A nanobody against a DUF3244 domain-containing protein

A surface built from β-strands and short loops poses a mixed chemical problem. At this site on a DUF3244 domain-containing protein from Parabacteroides, threonine, serine and amide side chains lie among scattered hydrophobic groups, beside a loop bearing glutamates. A binder must cover the nonpolar patches while compensating the polar groups for the water they lose.

The target sequence is: MKTIKKLGNLILILTISLPCFAKKKVEFKGDFRKWIKTSTSEIPIHGWVEDNNKDLLLEFSTNLGTVQVTVTNSEGEIVYNQSIVTKPSVVISLDEEIREGATVSITDGKNLVYGEI

The starting binder, a nanobody (VHH), is: QVQLQESGGGLVQAGGSLRLSCTTSGFTISKFFLSWFRQAPGEEREFVGEIDGSSGFTRYADSVKGRFTISRDNAKNTFYLQMNSLKTEDTAVYYCARLIHPIGGRYNTEGYDPWGQGTQVTVSS

This is the structural model for those sequences.
Amino acid sequence: MKTIKKLGNLILILTISLPCFAKKKVEFKGDFRKWIKTSTSEIPIHGWVEDNNKDLLLEFSTNLGTVQVTVTNSEGEIVYNQSIVTKPSVVISLDEEIREGATVSITDGKNLVYGEI
Amino acid sequence: QVQLQESGGGLVQAGGSLRLSCTTSGFTISKFFLSWFRQAPGEEREFVGEIDGSSGFTRYADSVKGRFTISRDNAKNTFYLQMNSLKTEDTAVYYCARLIHPIGGRYNTEGYDPWGQGTQVTVSS
């Protein structure tokens, strides 16, 4: 890109500002068959814990309507619990750190997926 | 010590209703997911439904959806299973349990601790 080449600092800024691939991915599994209507077996939800350990990034590859998102700690205590309207990208900020052994659960009452941190 | 105890089981005619209670102690039910399971003779324990102790949000197995309702009373540290339109197929020992880890999904027993002792529900035709 000509503008970036003319401004070498912009190239460095863009390179430095690329998302860190060290984000901790949440591997979802569970019962999502009523969210999909094709032969695909892929879960339409992806998630990551951001580097600050307080933000949960969720990506919805299709409109799932309203879902309940819950985070439980390693002892099973619910530490986050809200309904959200699904969008391609949603950031959920917790009041406390998301530590190892926590579980993210997402359901609309018919489907349930979960992932351990 | 964390404990759960089921009560309210008994004999009921098909089409009838029954309400089970799970009285808990040693933990605050509003902080956990709580579930009902059932076990017919010779079968594995089967997920019936769950309640989010914090929000009151509920989920049910397809076989009981529309007939069974889970509710809670956080002040009494107790949650309930209201069973309506009972069928002979609902005959089972009913257990309440607290979810700790959703290992293998919430449909199996591995993620729950502790369990109640169970209460027998018998539906006669």
């Amino acid at each position: 890109m000509k503008t970036i080449k003319k401004l070498g600092n912009l190239i460095l800024i863009l390179t430095i500002s690329l998302p860190c691939f060290a984000k901790k991915k949440v591997e979802f599994k569970g019962d999502f068959r009523k969210w999909i209507k094709t032969s695909t077996s892929e879960i339409p939800i992806h998630g990551w814990v951001e580097d600050n350990n307080k933000d949960l990034l969720l990506e919805f590859s299709t409109n799932l309507g309203t879902v309940q998102v819950t985070v439980t700690n390693s002892e099973g205590e619910i530490v986050y619990n809200q309904s959200i309207v699904t969008k391609p990208s949603v950031v959920i900020s917790l009041d406390e750190e998301i530590r190892e052994g926590a579980t993210v659960s997402i359901t609309d009452g018919k489907n349930l997926v979960y992932g351990e941190i | 010590q964390v404990q759960l105890q089921e009560s309210g089981g008994g004999l009921v005619q098909a089409g009838g209703s029954l309400r089970l209670s799970c009285t808990t102690s040693g933990f605050t039910i509003s902080k956990f997911f709580l579930s009902w399971f059932r076990q017919a003779p010779g079968e594995e324990r089967e997920f019936v439904g769950e309640i989010d102790g914090s929000s009151g949000f509920t989920r049910y197995a397809d076989s009981v959806k529309g007939r069974f309702t889970i509710s809670r009373d956080n002040a009494k540290n107790t949650f309930y299973l209201q069973m309506n339109s009972l069928k002979t197929e609902d005959t089972a020992v009913y257990y309440c349990a607290r979810l700790i880890h959703p290992i293998g999904g919430r449909y199996n027993t591995e993620g729950y601790d502790p369990w109640g002792q169970g209460t027998q529900v018998t539906v006669s035709s």

All structures and binding outcomes described here are computed, not measured. Residues are numbered sequentially along each chain, without an antibody scheme. Every mutation is made in the binder, on the best design so far.

Phe32Ile replaces a CDR1 ring that lies against the target's Gly76 and Glu77. Under this mutation, predicted affinity moves sharply downward. The mutant has no reliably modelled pose. A flat ring probably covers the exposed backbone at a glycine better than a branched side chain can.

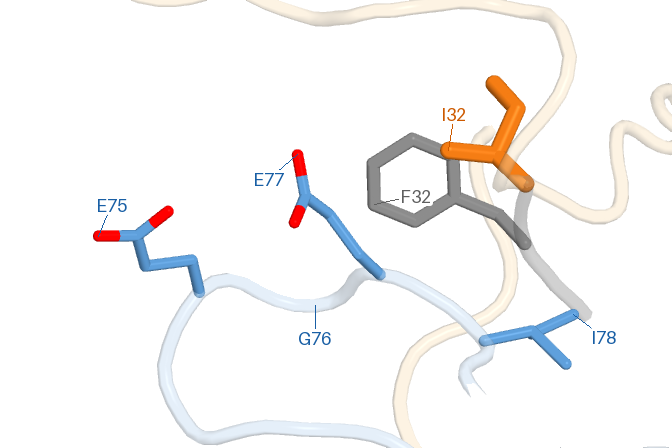
Phe32Ile is shown beside target residues Glu75 to Ile78, with the old side chain gray, the new one orange and the target's residues blue. Here and below, any dashes link polar atoms that lie close in one sampled model; a bond that most other predictions lack is treated as absent in the text.

Lys31His alters the neighbouring residue, whose backbone forms a hydrogen bond with that of target Ile78. Computed affinity stands below that of the starting design, and the binder's placement becomes uncertain. Histidine has the same backbone groups as lysine, so that bond alone does not explain the result.

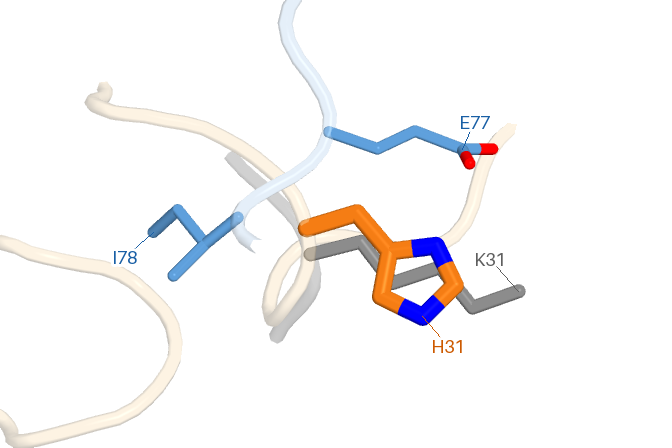
Lys31His is overlaid on the earlier pose, near target Glu77 and Ile78.

Phe33Ile changes a CDR1 ring that rests on target Thr70, Thr72 and Ile78. Judged against the starting design, the mutant's predicted hold is far firmer, and the mutation is carried forward. Ile33 touches only Ile78. Elsewhere, binder Phe57 trades target Asp108 for Gln68, and binder Lys65 no longer sits near the like charge of target Lys34. The smaller hydrophobic side chain may let the whole nanobody settle more favorably.

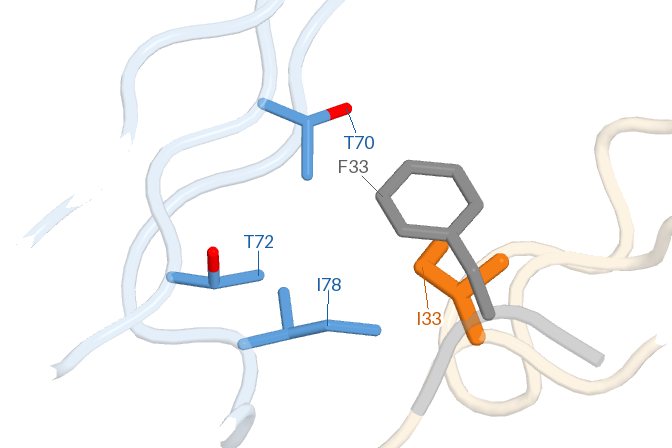
Phe33Ile is shown with target Thr70, Thr72 and Ile78.

Leu99Ala shortens a CDR3 residue that only grazes target Gly76. Modelled affinity moves downward, so leucine stays. Alanine still grazes Gly76, but binder Pro102 and Gly105 lose their contacts with target Tyr114, and binder Arg106 loses its hydrogen bond to target Ser105. Leucine probably supports the shape of CDR3 from within.

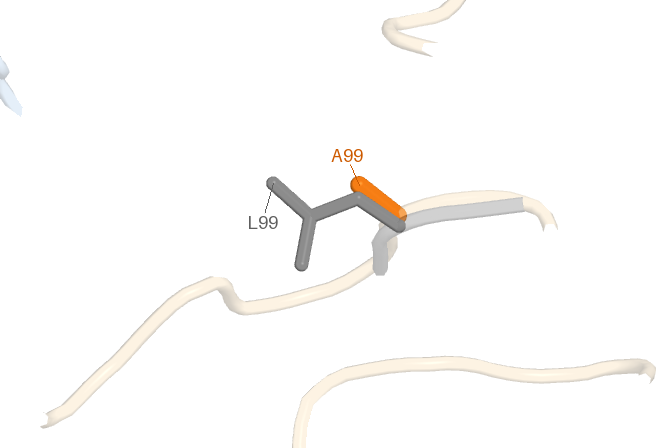
Leu99Ala is shown, with no target residue near enough to draw.

Gly53Val adds a side chain in CDR2, where glycine makes glancing contact with target Ile78. Predicted affinity stands far below that of the best design so far. Valine finds no lasting partner, and binder Ser54, Phe57 and Arg59 lose contacts with target Asn81, Thr107 and Gly109, respectively. The loop may need glycine's small size or backbone freedom to present these residues.

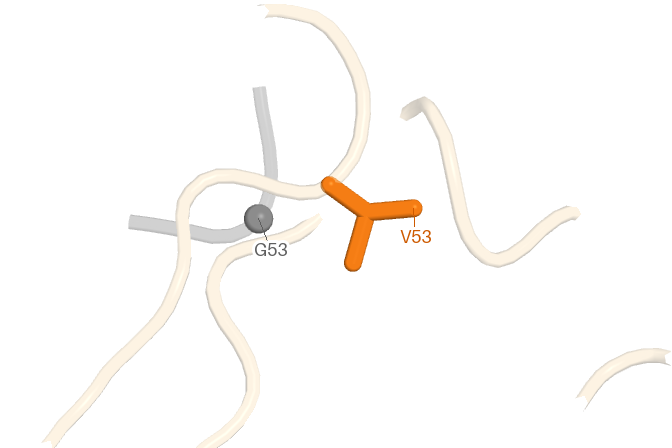
Gly53Val is shown, with no target residue within drawing range.

Ile33Glu puts a carboxylate where isoleucine meets target Ile78. Against the best design so far, the computed hold is far looser, and Ile33 is retained. No dependable pose emerges. A likely cost is stripping water from a charge beside a hydrophobic side chain, perhaps with repulsion from the target's nearby glutamates.

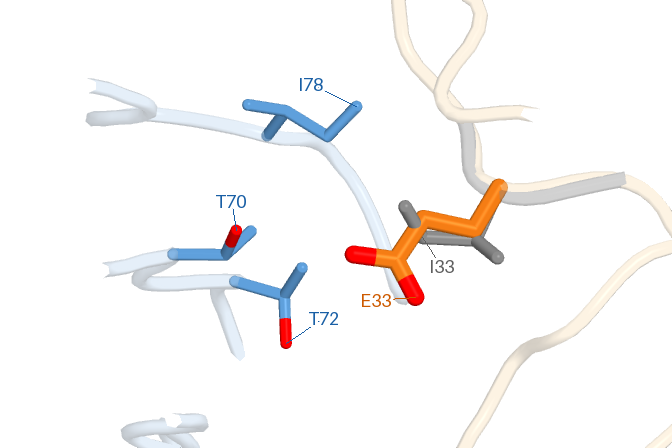
Ile33Glu is overlaid on the earlier pose, with target Thr70, Thr72 and Ile78.

Phe32Val places a small, branched side chain where the ring covers target Gly76 and Glu77. Expected affinity moves steeply downward. The complex cannot be modelled with confidence. Like isoleucine, valine presumably lacks the broad face needed to lie along this loop.

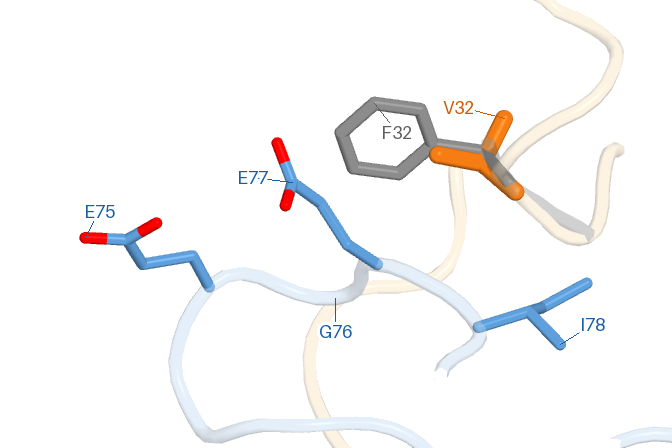
Phe32Val is shown beside target residues Glu75 to Ile78.

Phe32Leu offers the same target residues, Gly76 and Glu77, a side chain that branches farther from the backbone. Predicted affinity stands far below that of the best design so far, and Phe32 remains. The pose is again uncertain. Taken together, the aliphatic mutants suggest that hydrophobicity is insufficient here and that ring shape matters.

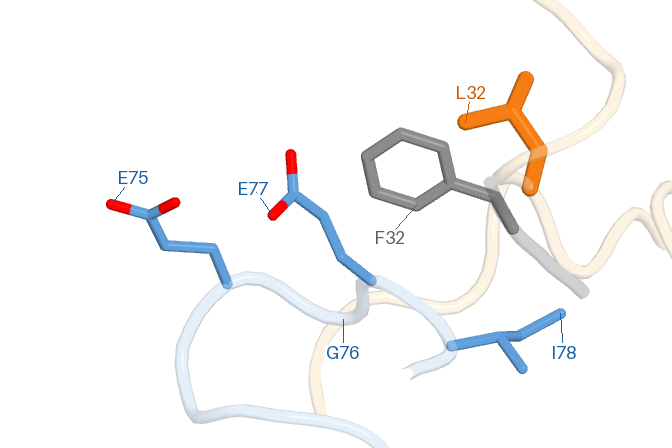
Phe32Leu is overlaid on the earlier pose, beside target residues Glu75 to Ile78.

Lys31Val removes the charge from the residue that pairs its backbone with target Ile78. The mutant's modelled hold is far looser than that of the best design so far, so lysine is kept. There is no trustworthy pose to interpret. Lysine's positive charge may complement the acidic target loop at a distance, which neither valine nor a mostly neutral histidine would do, but no salt bridge is seen to confirm this.

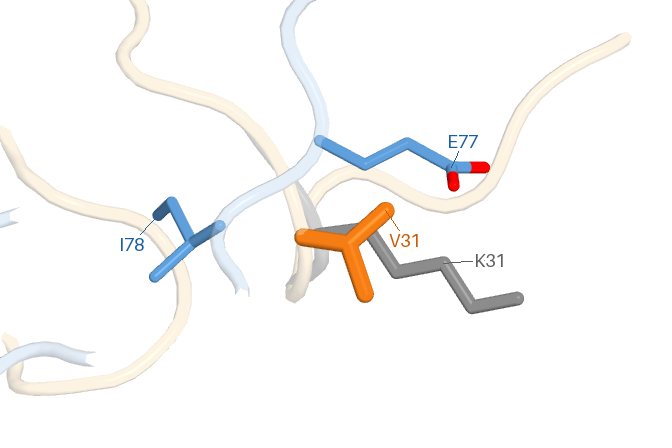
Lys31Val is overlaid on the earlier pose, near target Glu77 and Ile78.

Arg106Phe replaces a CDR3 arginine that hydrogen-bonds to target Ser105 and leans on Leu112. Predicted affinity does not move appreciably, and the mutation is not adopted. The ring touches target Leu112 and Tyr114, while the bond to Ser105 disappears and binder Arg59 leaves target Gly109. New nonpolar contact may roughly repay these losses.

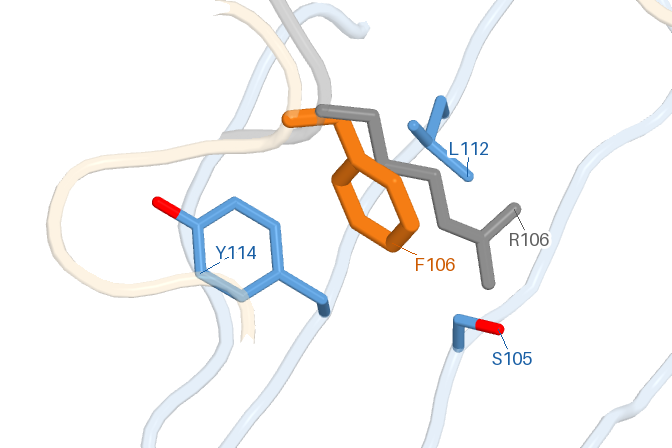
Arg106Phe is shown with target Ser105, Leu112 and Tyr114.

His101Asn changes a CDR3 residue that both touches and hydrogen-bonds to target Glu116. Computed affinity stands above that of the best design so far, and Asn101 is carried forward with Ile33. Asparagine itself has no persistent target contact. However, binder Ile103 now lies against target Thr103, Gly115 and Glu116, although binder Pro102 parts from target Tyr114. Giving up a direct bond apparently lets a nearby hydrophobic residue fit more closely.

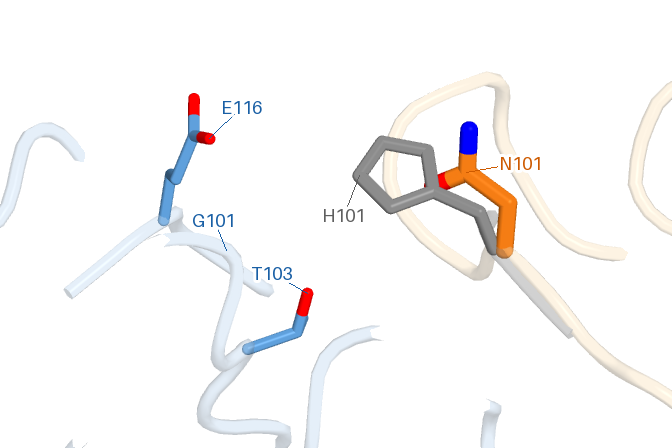
His101Asn is shown with the target's Gly101, Thr103 and Glu116.

Arg106Trp brings an indole to the position that contacts target Ser105 and Leu112. Judged against the best design so far, the predicted hold is far looser, and arginine stays. Tryptophan meets target Thr107 and Leu112, but binder Arg59 loses target Thr107 and Gly109, and binder Phe57 loses target Gln68. Since phenylalanine is tolerated, albeit before His101Asn, the likely fault is the larger ring crowding CDR2.

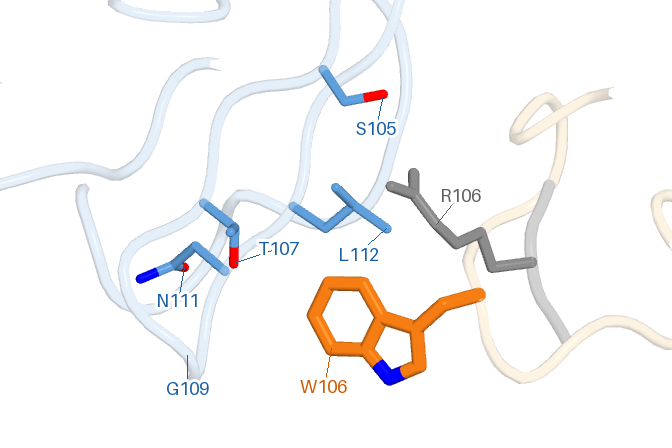
Arg106Trp is shown with target Ser105, Thr107, Gly109, Asn111 and Leu112.

Arg59Gly deletes a CDR2 side chain that stretches across target Thr107, Gly109 and Leu112. Modelled affinity moves far downward, and the mutation is dropped. Glycine makes no stable contact, and binder Arg106 loses its bond to target Ser105. Arginine seems to serve here as a long packing surface, and glycine may also loosen the backbone.

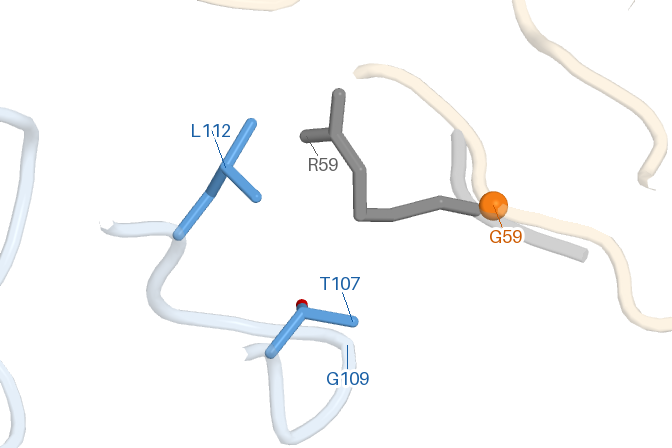
Arg59Gly is shown with target Thr107, Gly109 and Leu112.

Asp52Asn converts to an amide the CDR2 carboxylate that touches and hydrogen-bonds to target Asn81. Predicted affinity stands above that of the best design so far, and the mutation is kept. Asn52 bonds to target Thr70 as well as Asn81. Binder Ile100 gains a backbone hydrogen bond with target Gly76, and binder Phe57 reaches target Gly109, while binder Ile33 and Arg106 release target Ile78 and Ser105, respectively. An amide both donates and accepts hydrogen bonds and is cheaper to bury than a charge, which probably suits this neutral polar patch.

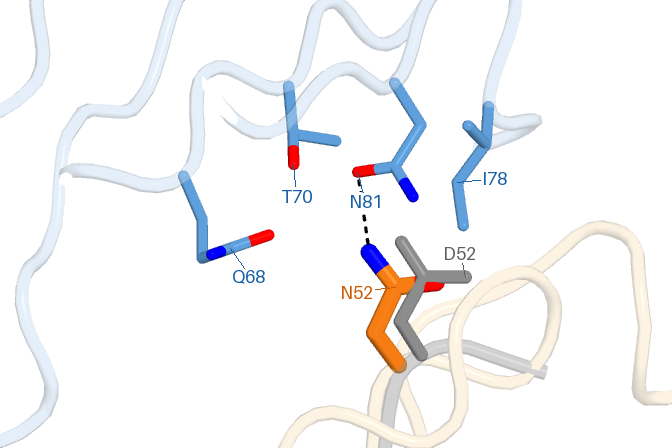
Asp52Asn is shown with target Gln68, Thr70, Ile78 and Asn81.

Phe57Arg exchanges a CDR2 ring spanning target Gln68, Thr107, Asp108 and Gly109 for a flexible cation. The computed hold is far looser than that of the best design so far, and Phe57 stays. Arginine keeps only Gln68 and forms no salt bridge with Asp108. Binder Gly105 and Arg106 regain hydrogen bonds to target Tyr114 and Ser105, but binder Arg59, Ile100 and Ile103 lose contacts with target Thr107, Gly76 and Lys29, respectively. The ring's broad coverage appears to be worth more than a charge placed near an acid.

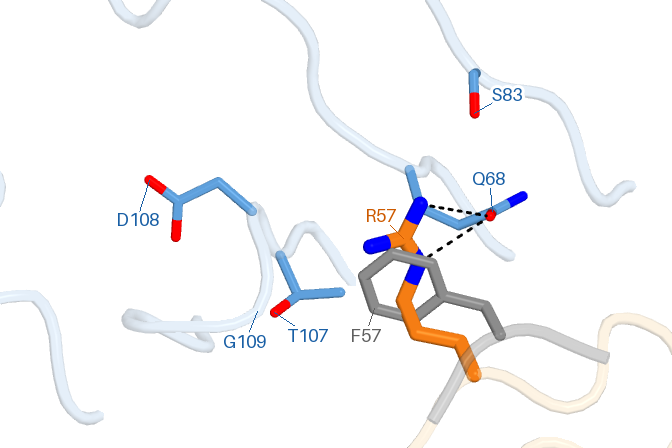
Phe57Arg is shown with target Gln68, Ser83, Thr107, Asp108 and Gly109.

Phe32Tyr adds a hydroxyl to the ring lying on target Gly76 and Glu77. Predicted affinity stays about level, so phenylalanine is retained. Tyrosine preserves the packing and hydrogen-bonds to Glu77, while the backbone of binder Ile103 loses its bond to target Lys29. This supports the ring as the important feature, with the added bond perhaps offset by that loss or by competition from water.

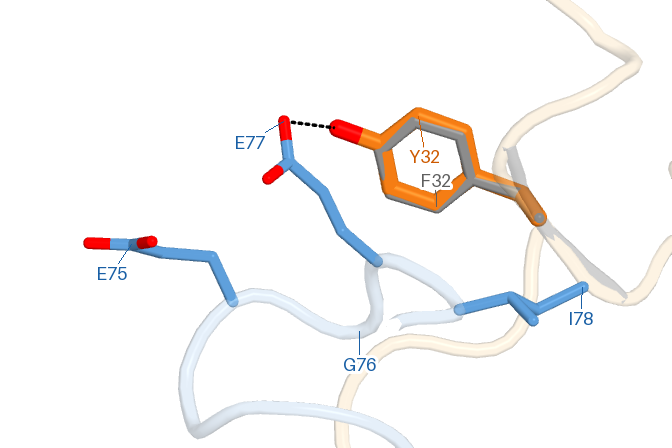
Phe32Tyr is shown beside target residues Glu75 to Ile78.

The best design overall is Phe33Ile/Asp52Asn/His101Asn. It is predicted to bind far better than the starting nanobody, and its interface is modelled with confidence.

Its sequence is: QVQLQESGGGLVQAGGSLRLSCTTSGFTISKFILSWFRQAPGEEREFVGEINGSSGFTRYADSVKGRFTISRDNAKNTFYLQMNSLKTEDTAVYYCARLINPIGGRYNTEGYDPWGQGTQVTVSS

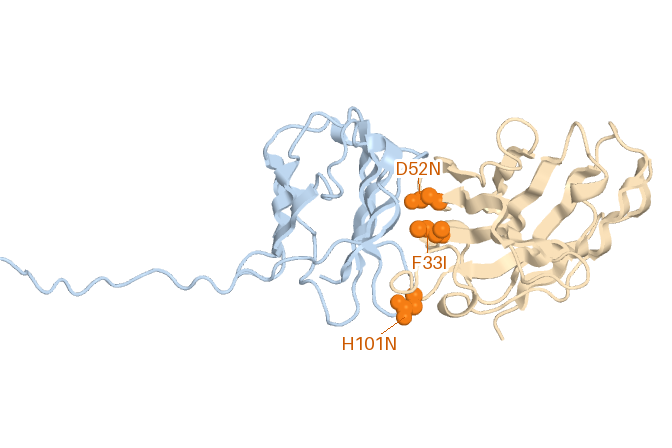
The final complex is shown with the target pale blue, the binder pale orange and the side chains changed from the start as orange spheres.

The predictions favor a binder that lays broad side chains over the target's glycine-containing loops. Binder position 32 calls for an aromatic ring, phenylalanine or tyrosine, against target Gly76 and Glu77. Binder Phe57 and the long Arg59 cover the region around target Thr107 and Gly109, while binder Ile103 lies on target Thr103, Gly115 and Glu116. Polar recognition comes from a neutral amide at binder position 52, facing target Thr70 and Asn81, and from the backbones of binder Lys31, Ile100 and Ile103.

Around these contacts, the predictions favor binder residues that seem to help the loops settle: isoleucine at 33, glycine at 53, leucine at 99 and asparagine at 101. Arginine or phenylalanine serves at 106, against target Leu112. They disfavor aliphatic residues at 32, histidine or valine at 31, glutamate at 33, arginine at 57, glycine at 59 and tryptophan at 106. They also caution against treating positions such as 53 and 99 as free to change merely because they make so little contact with the target.